The target is a phage protein of the HK97 gp10 family.

Target sequence: MAIEIVKENINQEHLNELAKEQFGDMVKAVIDIEQGIMAIGGELHADEEIELVEKCGSKREFTWGINLYPGKSGAYFIEFDSMINLKPQFGNRSRSVENEEIQNKIREVVGRLIL

Starting binder: MGEVKKKIKELRKKIKEFFDEVGIDSKKAIKKVDKIYSKAIEKFGSDDKKSQKKIVKFVKRRL

Predicted starting complex, target first:
């Protein structure tokens, strides 16, 4: 399964197709809040982060794992949950995104990249 | 059940290698993988092929 780097945008129909191909209701994504880009469609968030680092020069301080639910809206569209978020050296000690300011930056990037 | 254990072991190794590569102690991450697997076994607990697919998918979904 090919990991897709999104720098401009994708539409909701494309996101629905990715979900159907993998987990049915959900797409894994890693967001780079510094560059305003994301990697999607990987089986593991770790693979998506590696792609961003290697192909786009993303810094791990600014990359965050999330799950997108195309069939949901509002607060339920984004789930802040990933093993890659376990990075105590950057102030995050759980799978969640503990800092609300970072959550808001993620929402802003996702809102621009998925139309 | 041996096939599920093999697949989970492969995922576990991949997560360990990721954390080792980024310089973060992998012990906490590995404990979480093991806990996810235990929860999957508890939830689907059957040894038929449909339960095995559900276990692997449940674990992958959370990694």
């Amino acid at each position: 399964m090919a990991i897709e780097i999104v720098k401009e945008n994708i539409n909701q129909e494309h996101l629905n197709e990715l979900a159907k191909e993998q987990f049915g209701d959900m797409v894994k994504a890693v967001i780079d809040i510094e560059q305003g880009i994301m990697a999607i469609g990987g089986e593991l968030h770790a693979d998506e982060e590696i792609e961003l680092v290697e192909k786009c020069g993303s810094k791990r301080e600014f990359t965050w794992g999330i799950n997108l639910y195309p069939g949901k809206s509002g607060a339920y569209f984004i789930e802040f949950d990933s093993m890659i978020n376990l990075k105590p050296q950057f102030g995050n000690r759980s799978r969640s995104v503990e800092n609300e300011e970072i959550q808001n930056k993620i929402r802003e990037v996702v809102g621009r990249l998925i139309l | 059940m041996g096939e599920v254990k093999k697949k989970i072991k492969e995922l576990r190794k991949k997560i360990k290698e990721f954390f080792d590569e980024v310089g973060i102690d992998s012990k906490k991450a590995i404990k979480k993988v093991d806990k996810i697997y235990s929860k999957a076994i508890e939830k689907f607990g059957s040894d038929d092929k449909k339960s095995q697919k559900k276990i692997v998918k449940f674990v992958k979904r959370r990694l």

Nothing here is measured experimentally: the structures and the effects on binding are all computational predictions.

The first mutant, R61K, ranks about level with the starting binder. In helix 3, the arginine lies against target F23 and M26, forms a salt bridge with D25, and hydrogen-bonds to Y69 and the backbone of target K28. Lysine keeps the packing and the salt bridge but drops the hydrogen bonds, which suggests that those add little. The starting sequence remains the working design.

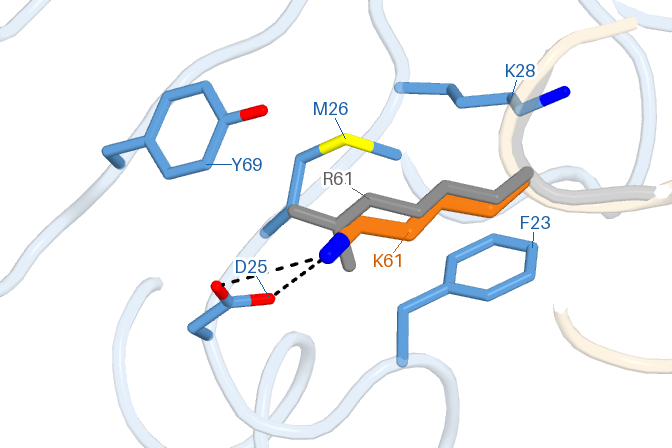
R61K beside target F23, D25, M26, K28 and Y69, with the old side chain gray, the new one orange and target residues blue. In every panel, a dashed line is a polar contact in that particular model; only those that persist from model to model count as bonds in the text.

R62E, one position along, leaves predicted affinity essentially unchanged. This residue hydrogen-bonds to target R95 through its own backbone, and glutamate does the same, probably explaining why a charge reversal is tolerated. The binder keeps R62.

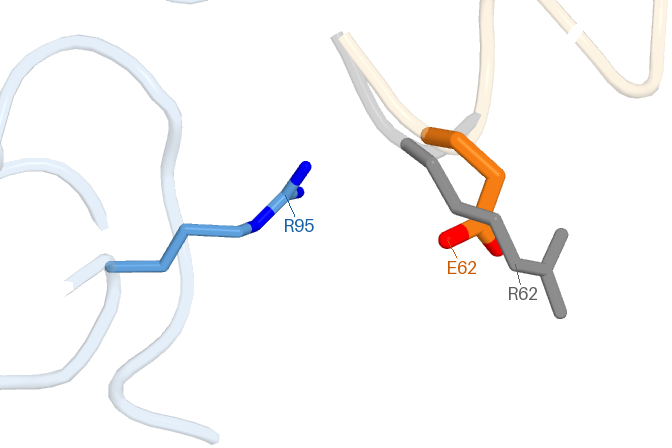
R62E with target R95.

In helix 1, K14R is predicted to stabilize the complex. The lysine rests on target L44 and pairs with D47; arginine retains both contacts and adds a salt bridge to target E43. Its broad guanidinium group can donate hydrogen bonds in several directions, which plausibly suits this acidic patch. K14R joins the working design.

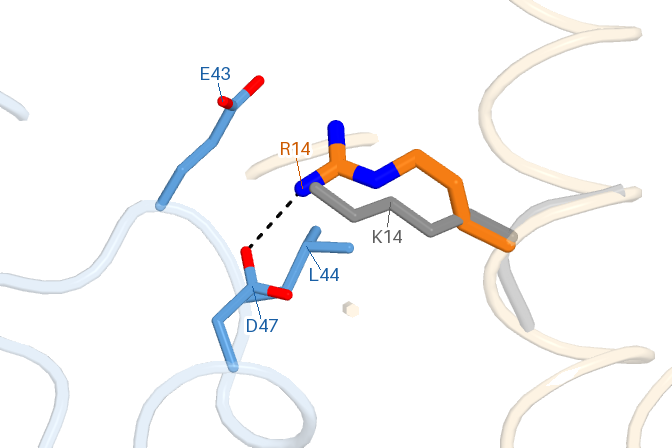
K14R with target E43, L44 and D47.

R14L comes out behind in the prediction. Leucine cannot form the salt bridges to target E43 and D47, and it only grazes L44. Binder L11 now meets target L44, but that apparently does not make up for the lost polar contacts, so R14 stays.

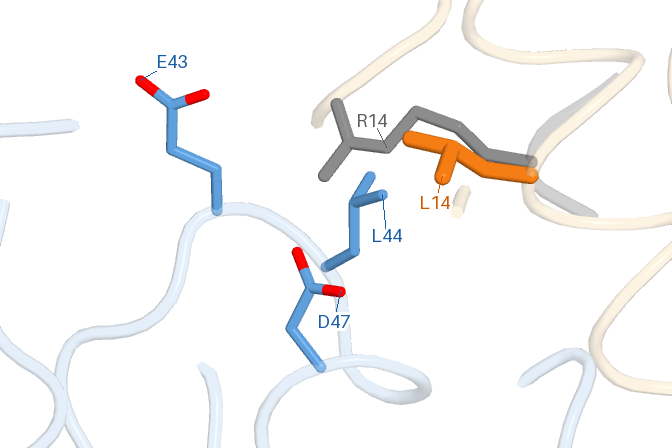
R14L beside target E43, L44 and D47.

Predicted affinity is lower with K60Y in helix 3. The lysine lies along target F23 and E43 and forms a salt bridge with the latter. Tyrosine preserves the backbone hydrogen bond to target K28 and sits against E43 and L44, but gives up F23 and the charge pair. Either loss could be responsible, and the substitution is dropped.

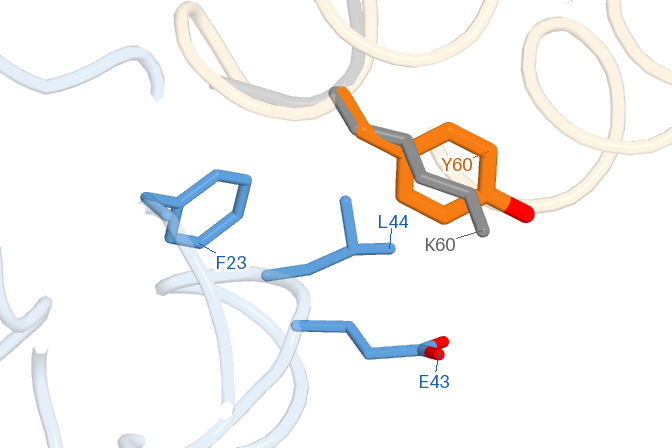
K60Y with target F23, E43 and L44.

The helix 2 mutant K32L ranks about the same as the working design. Lysine contacts target M83, L86 and R95, while leucine reaches only M83 and R95. The position seems to contribute through its hydrocarbon portion, which both side chains supply. K32 is retained.

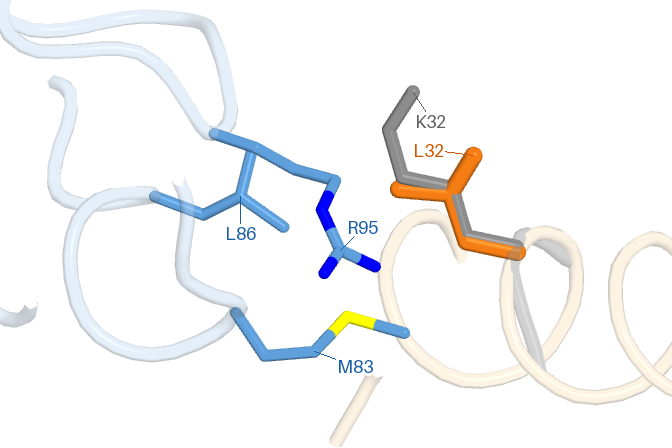
K32L among target M83, L86 and R95.

At the binder's C-terminus, L63W makes no clear difference to predicted affinity. Like leucine, tryptophan leans on target M83 and shares a backbone hydrogen bond with H45. Binder I15, F18 and F19 gain contact with target M83, while R14 loses target E43 and L44, and F18 loses target A46. These changes may offset one another, and L63 stays.

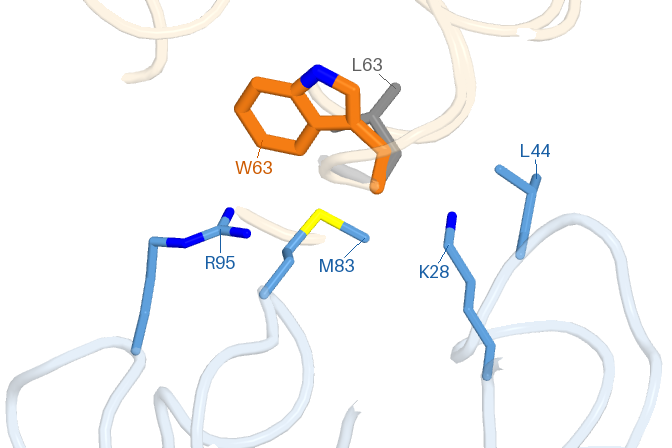
L63W with target K28, L44, M83 and R95.

R14H comes out even with the working design. Histidine sits against target L44 and D47 and hydrogen-bonds to D47, in place of arginine's salt bridges to E43 and D47. The E43 bridge thus looks dispensable. A flat side chain able to hydrogen-bond may be what sets arginine and histidine apart from lysine and leucine. R14 is carried forward.

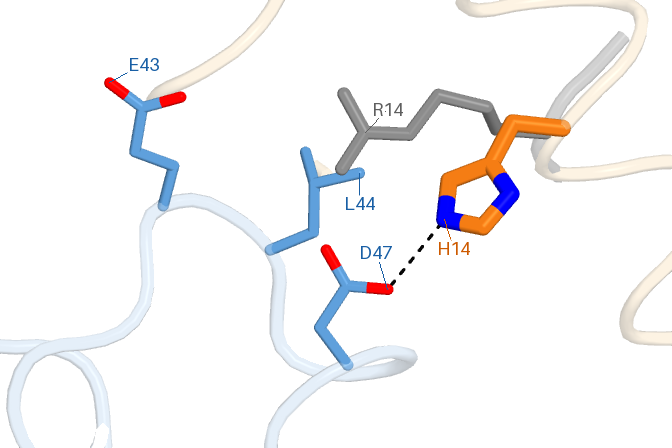
R14H next to target E43, L44 and D47.

I36K, in helix 2, is predicted to destabilize the complex. Isoleucine only brushes target R95, and lysine finds no lasting partner. The binder shifts on the target, with R14 losing target E43 and L44 and F18 losing target A46, although L63W tolerates those same losses. Perhaps the isoleucine supports the binder's own helical packing. It stays in place.

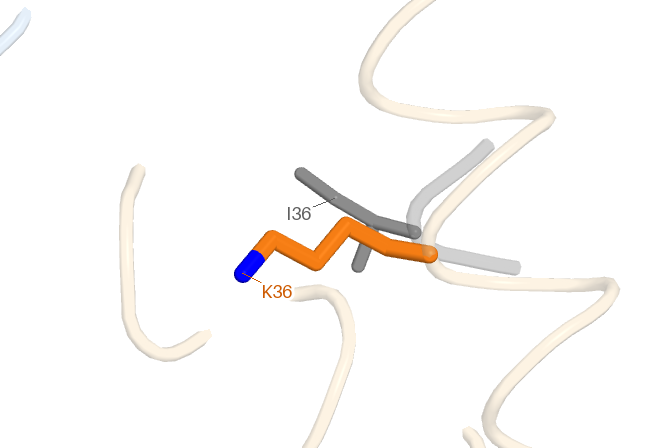
I36K with the old binder overlaid on the new pose and no target residue near enough to draw.

With L63S, predicted affinity is far lower. Leucine's packing against target M83 and its backbone bond to H45 give way to glancing contacts with target K28, L44, M83 and R95. Binder F19 and K32 also lose target L86. The H45 bond disappears harmlessly in R61K and R62E, and tryptophan is tolerated here, so the likelier problem is the loss of hydrophobic bulk. The working design keeps leucine.

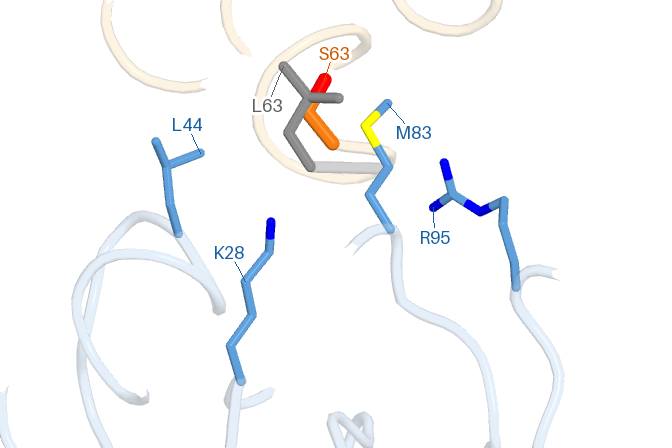
L63S with target K28, L44, M83 and R95.

G23L, in the loop after helix 1, ranks lower. Glycine makes only faint contact with target Q89, and leucine has no consistent contact at all. Elsewhere, binder K28 loses target L86 and binder K32 loses target R95. Glycine can adopt backbone angles that are costly for other residues, so leucine may strain the turn. G23 remains.

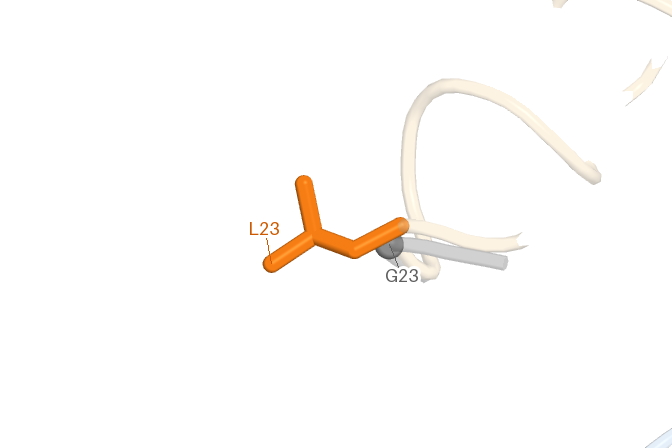
G23L, with no target residue close enough to show.

V33L has a neutral outcome in the prediction. Both valine and leucine merely skim target M83 from this helix 2 position. Binder L11 and F19 pick up contacts with target L44 and M83, respectively, with no evident benefit, and the substitution is not adopted.

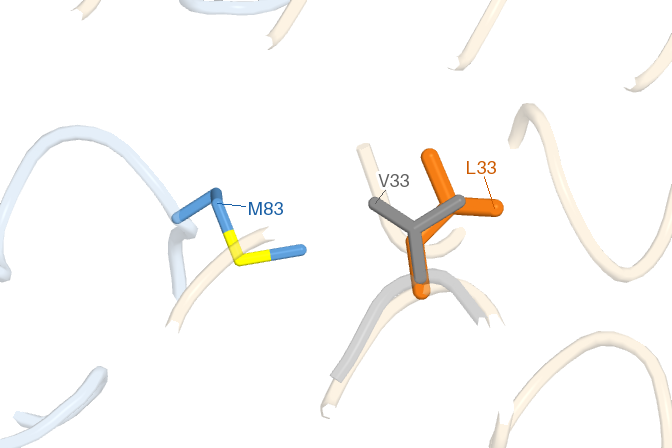
V33L near target M83.

Back in helix 1, F18Y comes out ahead in the prediction. Phenylalanine nestles among target A46, E49, I50, R60 and I84. Tyrosine keeps A46, E49 and I84 and adds a hydrogen bond to E49. Binder F19 also gains target M83, while L63 loses its backbone bond to target H45. The site is partly hydrophobic and partly acidic, so a ring tipped with a hydroxyl is plausibly the closer match. The working design now carries K14R and F18Y.

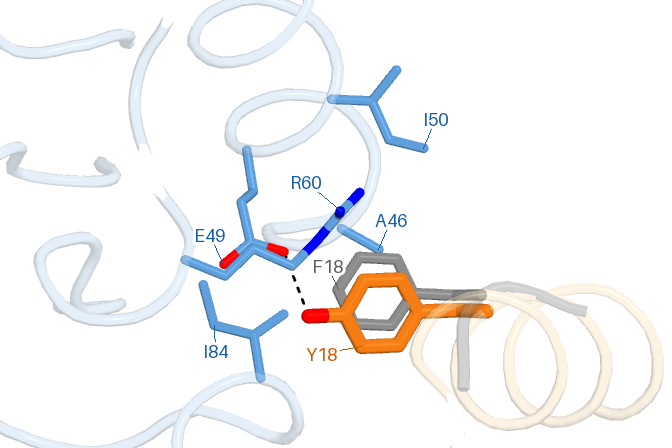
F18Y among target A46, E49, I50, R60 and I84.

On this new background, K60Y ranks lower than the working design. Tyrosine now holds on to target F23 as well as touching E43 and L44, and the backbone bond to target K28 survives. Other contacts rearrange, but the loss common to both K60Y mutants is the salt bridge to target E43, making it a better explanation than F23. K60 is kept.

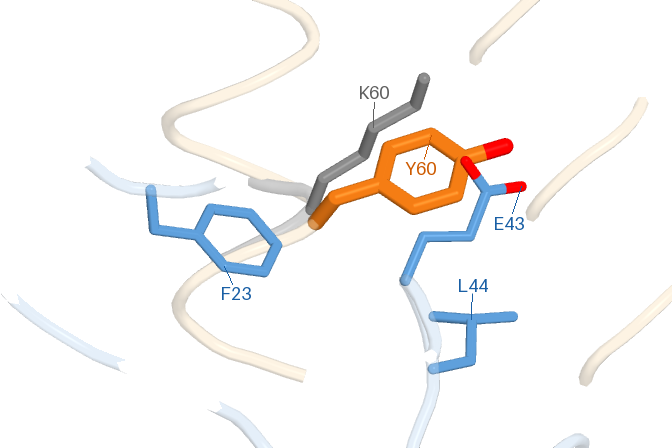
K60Y in the Y18 binder, with target F23, E43 and L44.

Repeating R61K on the working design leaves predicted affinity about where it is. Lysine again preserves the contacts with target F23, M26 and D25 while losing the hydrogen bond to Y69. A long, positively charged side chain appears sufficient, and with nothing gained, R61 stays.

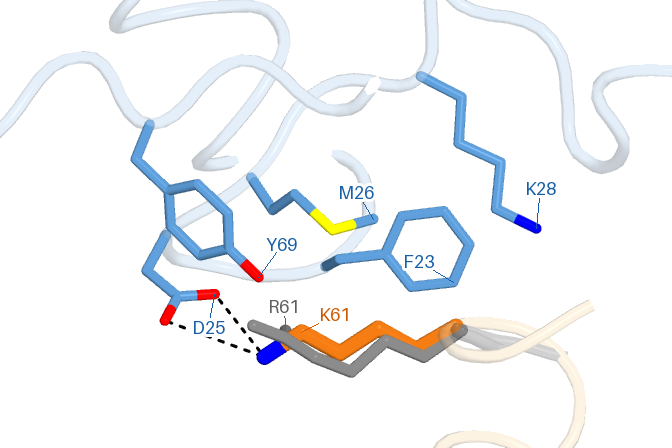
R61K in the Y18 binder, with target F23, D25, M26, K28 and Y69.

I36A comes out behind in the prediction. Alanine loses isoleucine's marginal contact with target R95. Binder R14, I24 and K28 lose contacts with target L44, Q89 and R93, respectively, and binder K32 sits close to the like charge of target R95. The direct contact at position 36 explains little, but together with I36K this points to a structural role for isoleucine. The substitution is discarded.

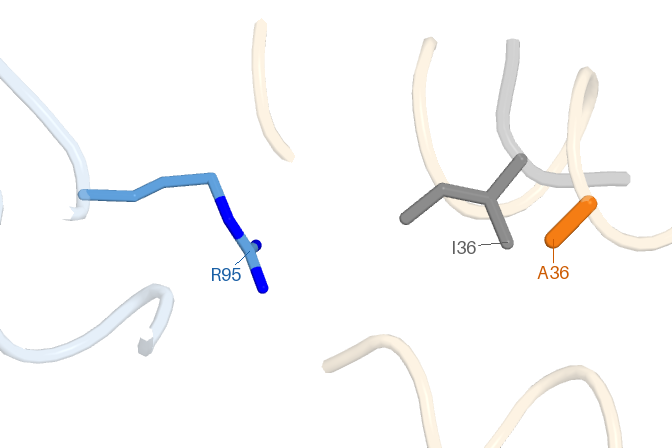
I36A near target R95.

The best design overall carries K14R and F18Y. It ranks higher than the starting binder, and its interface is predicted with confidence.

Final sequence: MGEVKKKIKELRKRIKEYFDEVGIDSKKAIKKVDKIYSKAIEKFGSDDKKSQKKIVKFVKRRL

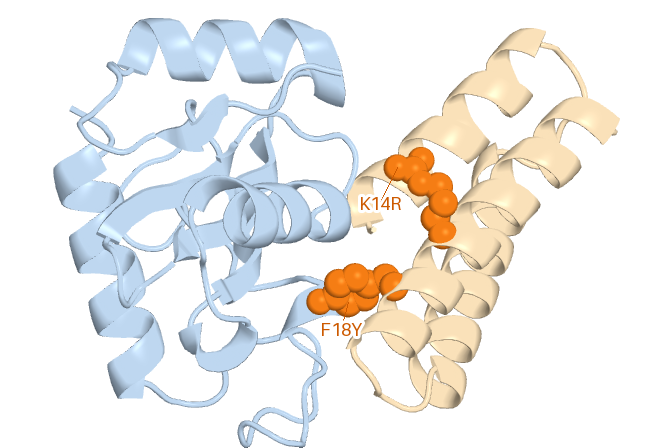
The whole final complex, with the target pale blue, the binder pale orange and the substituted side chains R14 and Y18 as orange spheres.

Against this target, the predictions favor side chains that lie on a hydrophobic surface while offering a polar tip to a nearby carboxylate. Binder position 14 does best with arginine or histidine beside target L44 and D47, and position 18 prefers tyrosine to phenylalanine, with the ring on target A46 and I84 and a hydrogen bond to E49. Position 60 favors lysine paired with target E43, while position 61 accepts arginine or lysine across target F23, M26 and D25. Position 63 calls for a bulky hydrophobic residue, leucine or tryptophan, near target M83, in a patch that binder F19 and K32 also cover.

The predictions are indifferent to K32L, V33L and R62E. They argue against leucine at 14, tyrosine at 60 and, most strongly, a small polar residue like serine at 63. They also favor leaving binder G23 and I36 alone: these hardly meet the target, but may hold the contacting residues in place.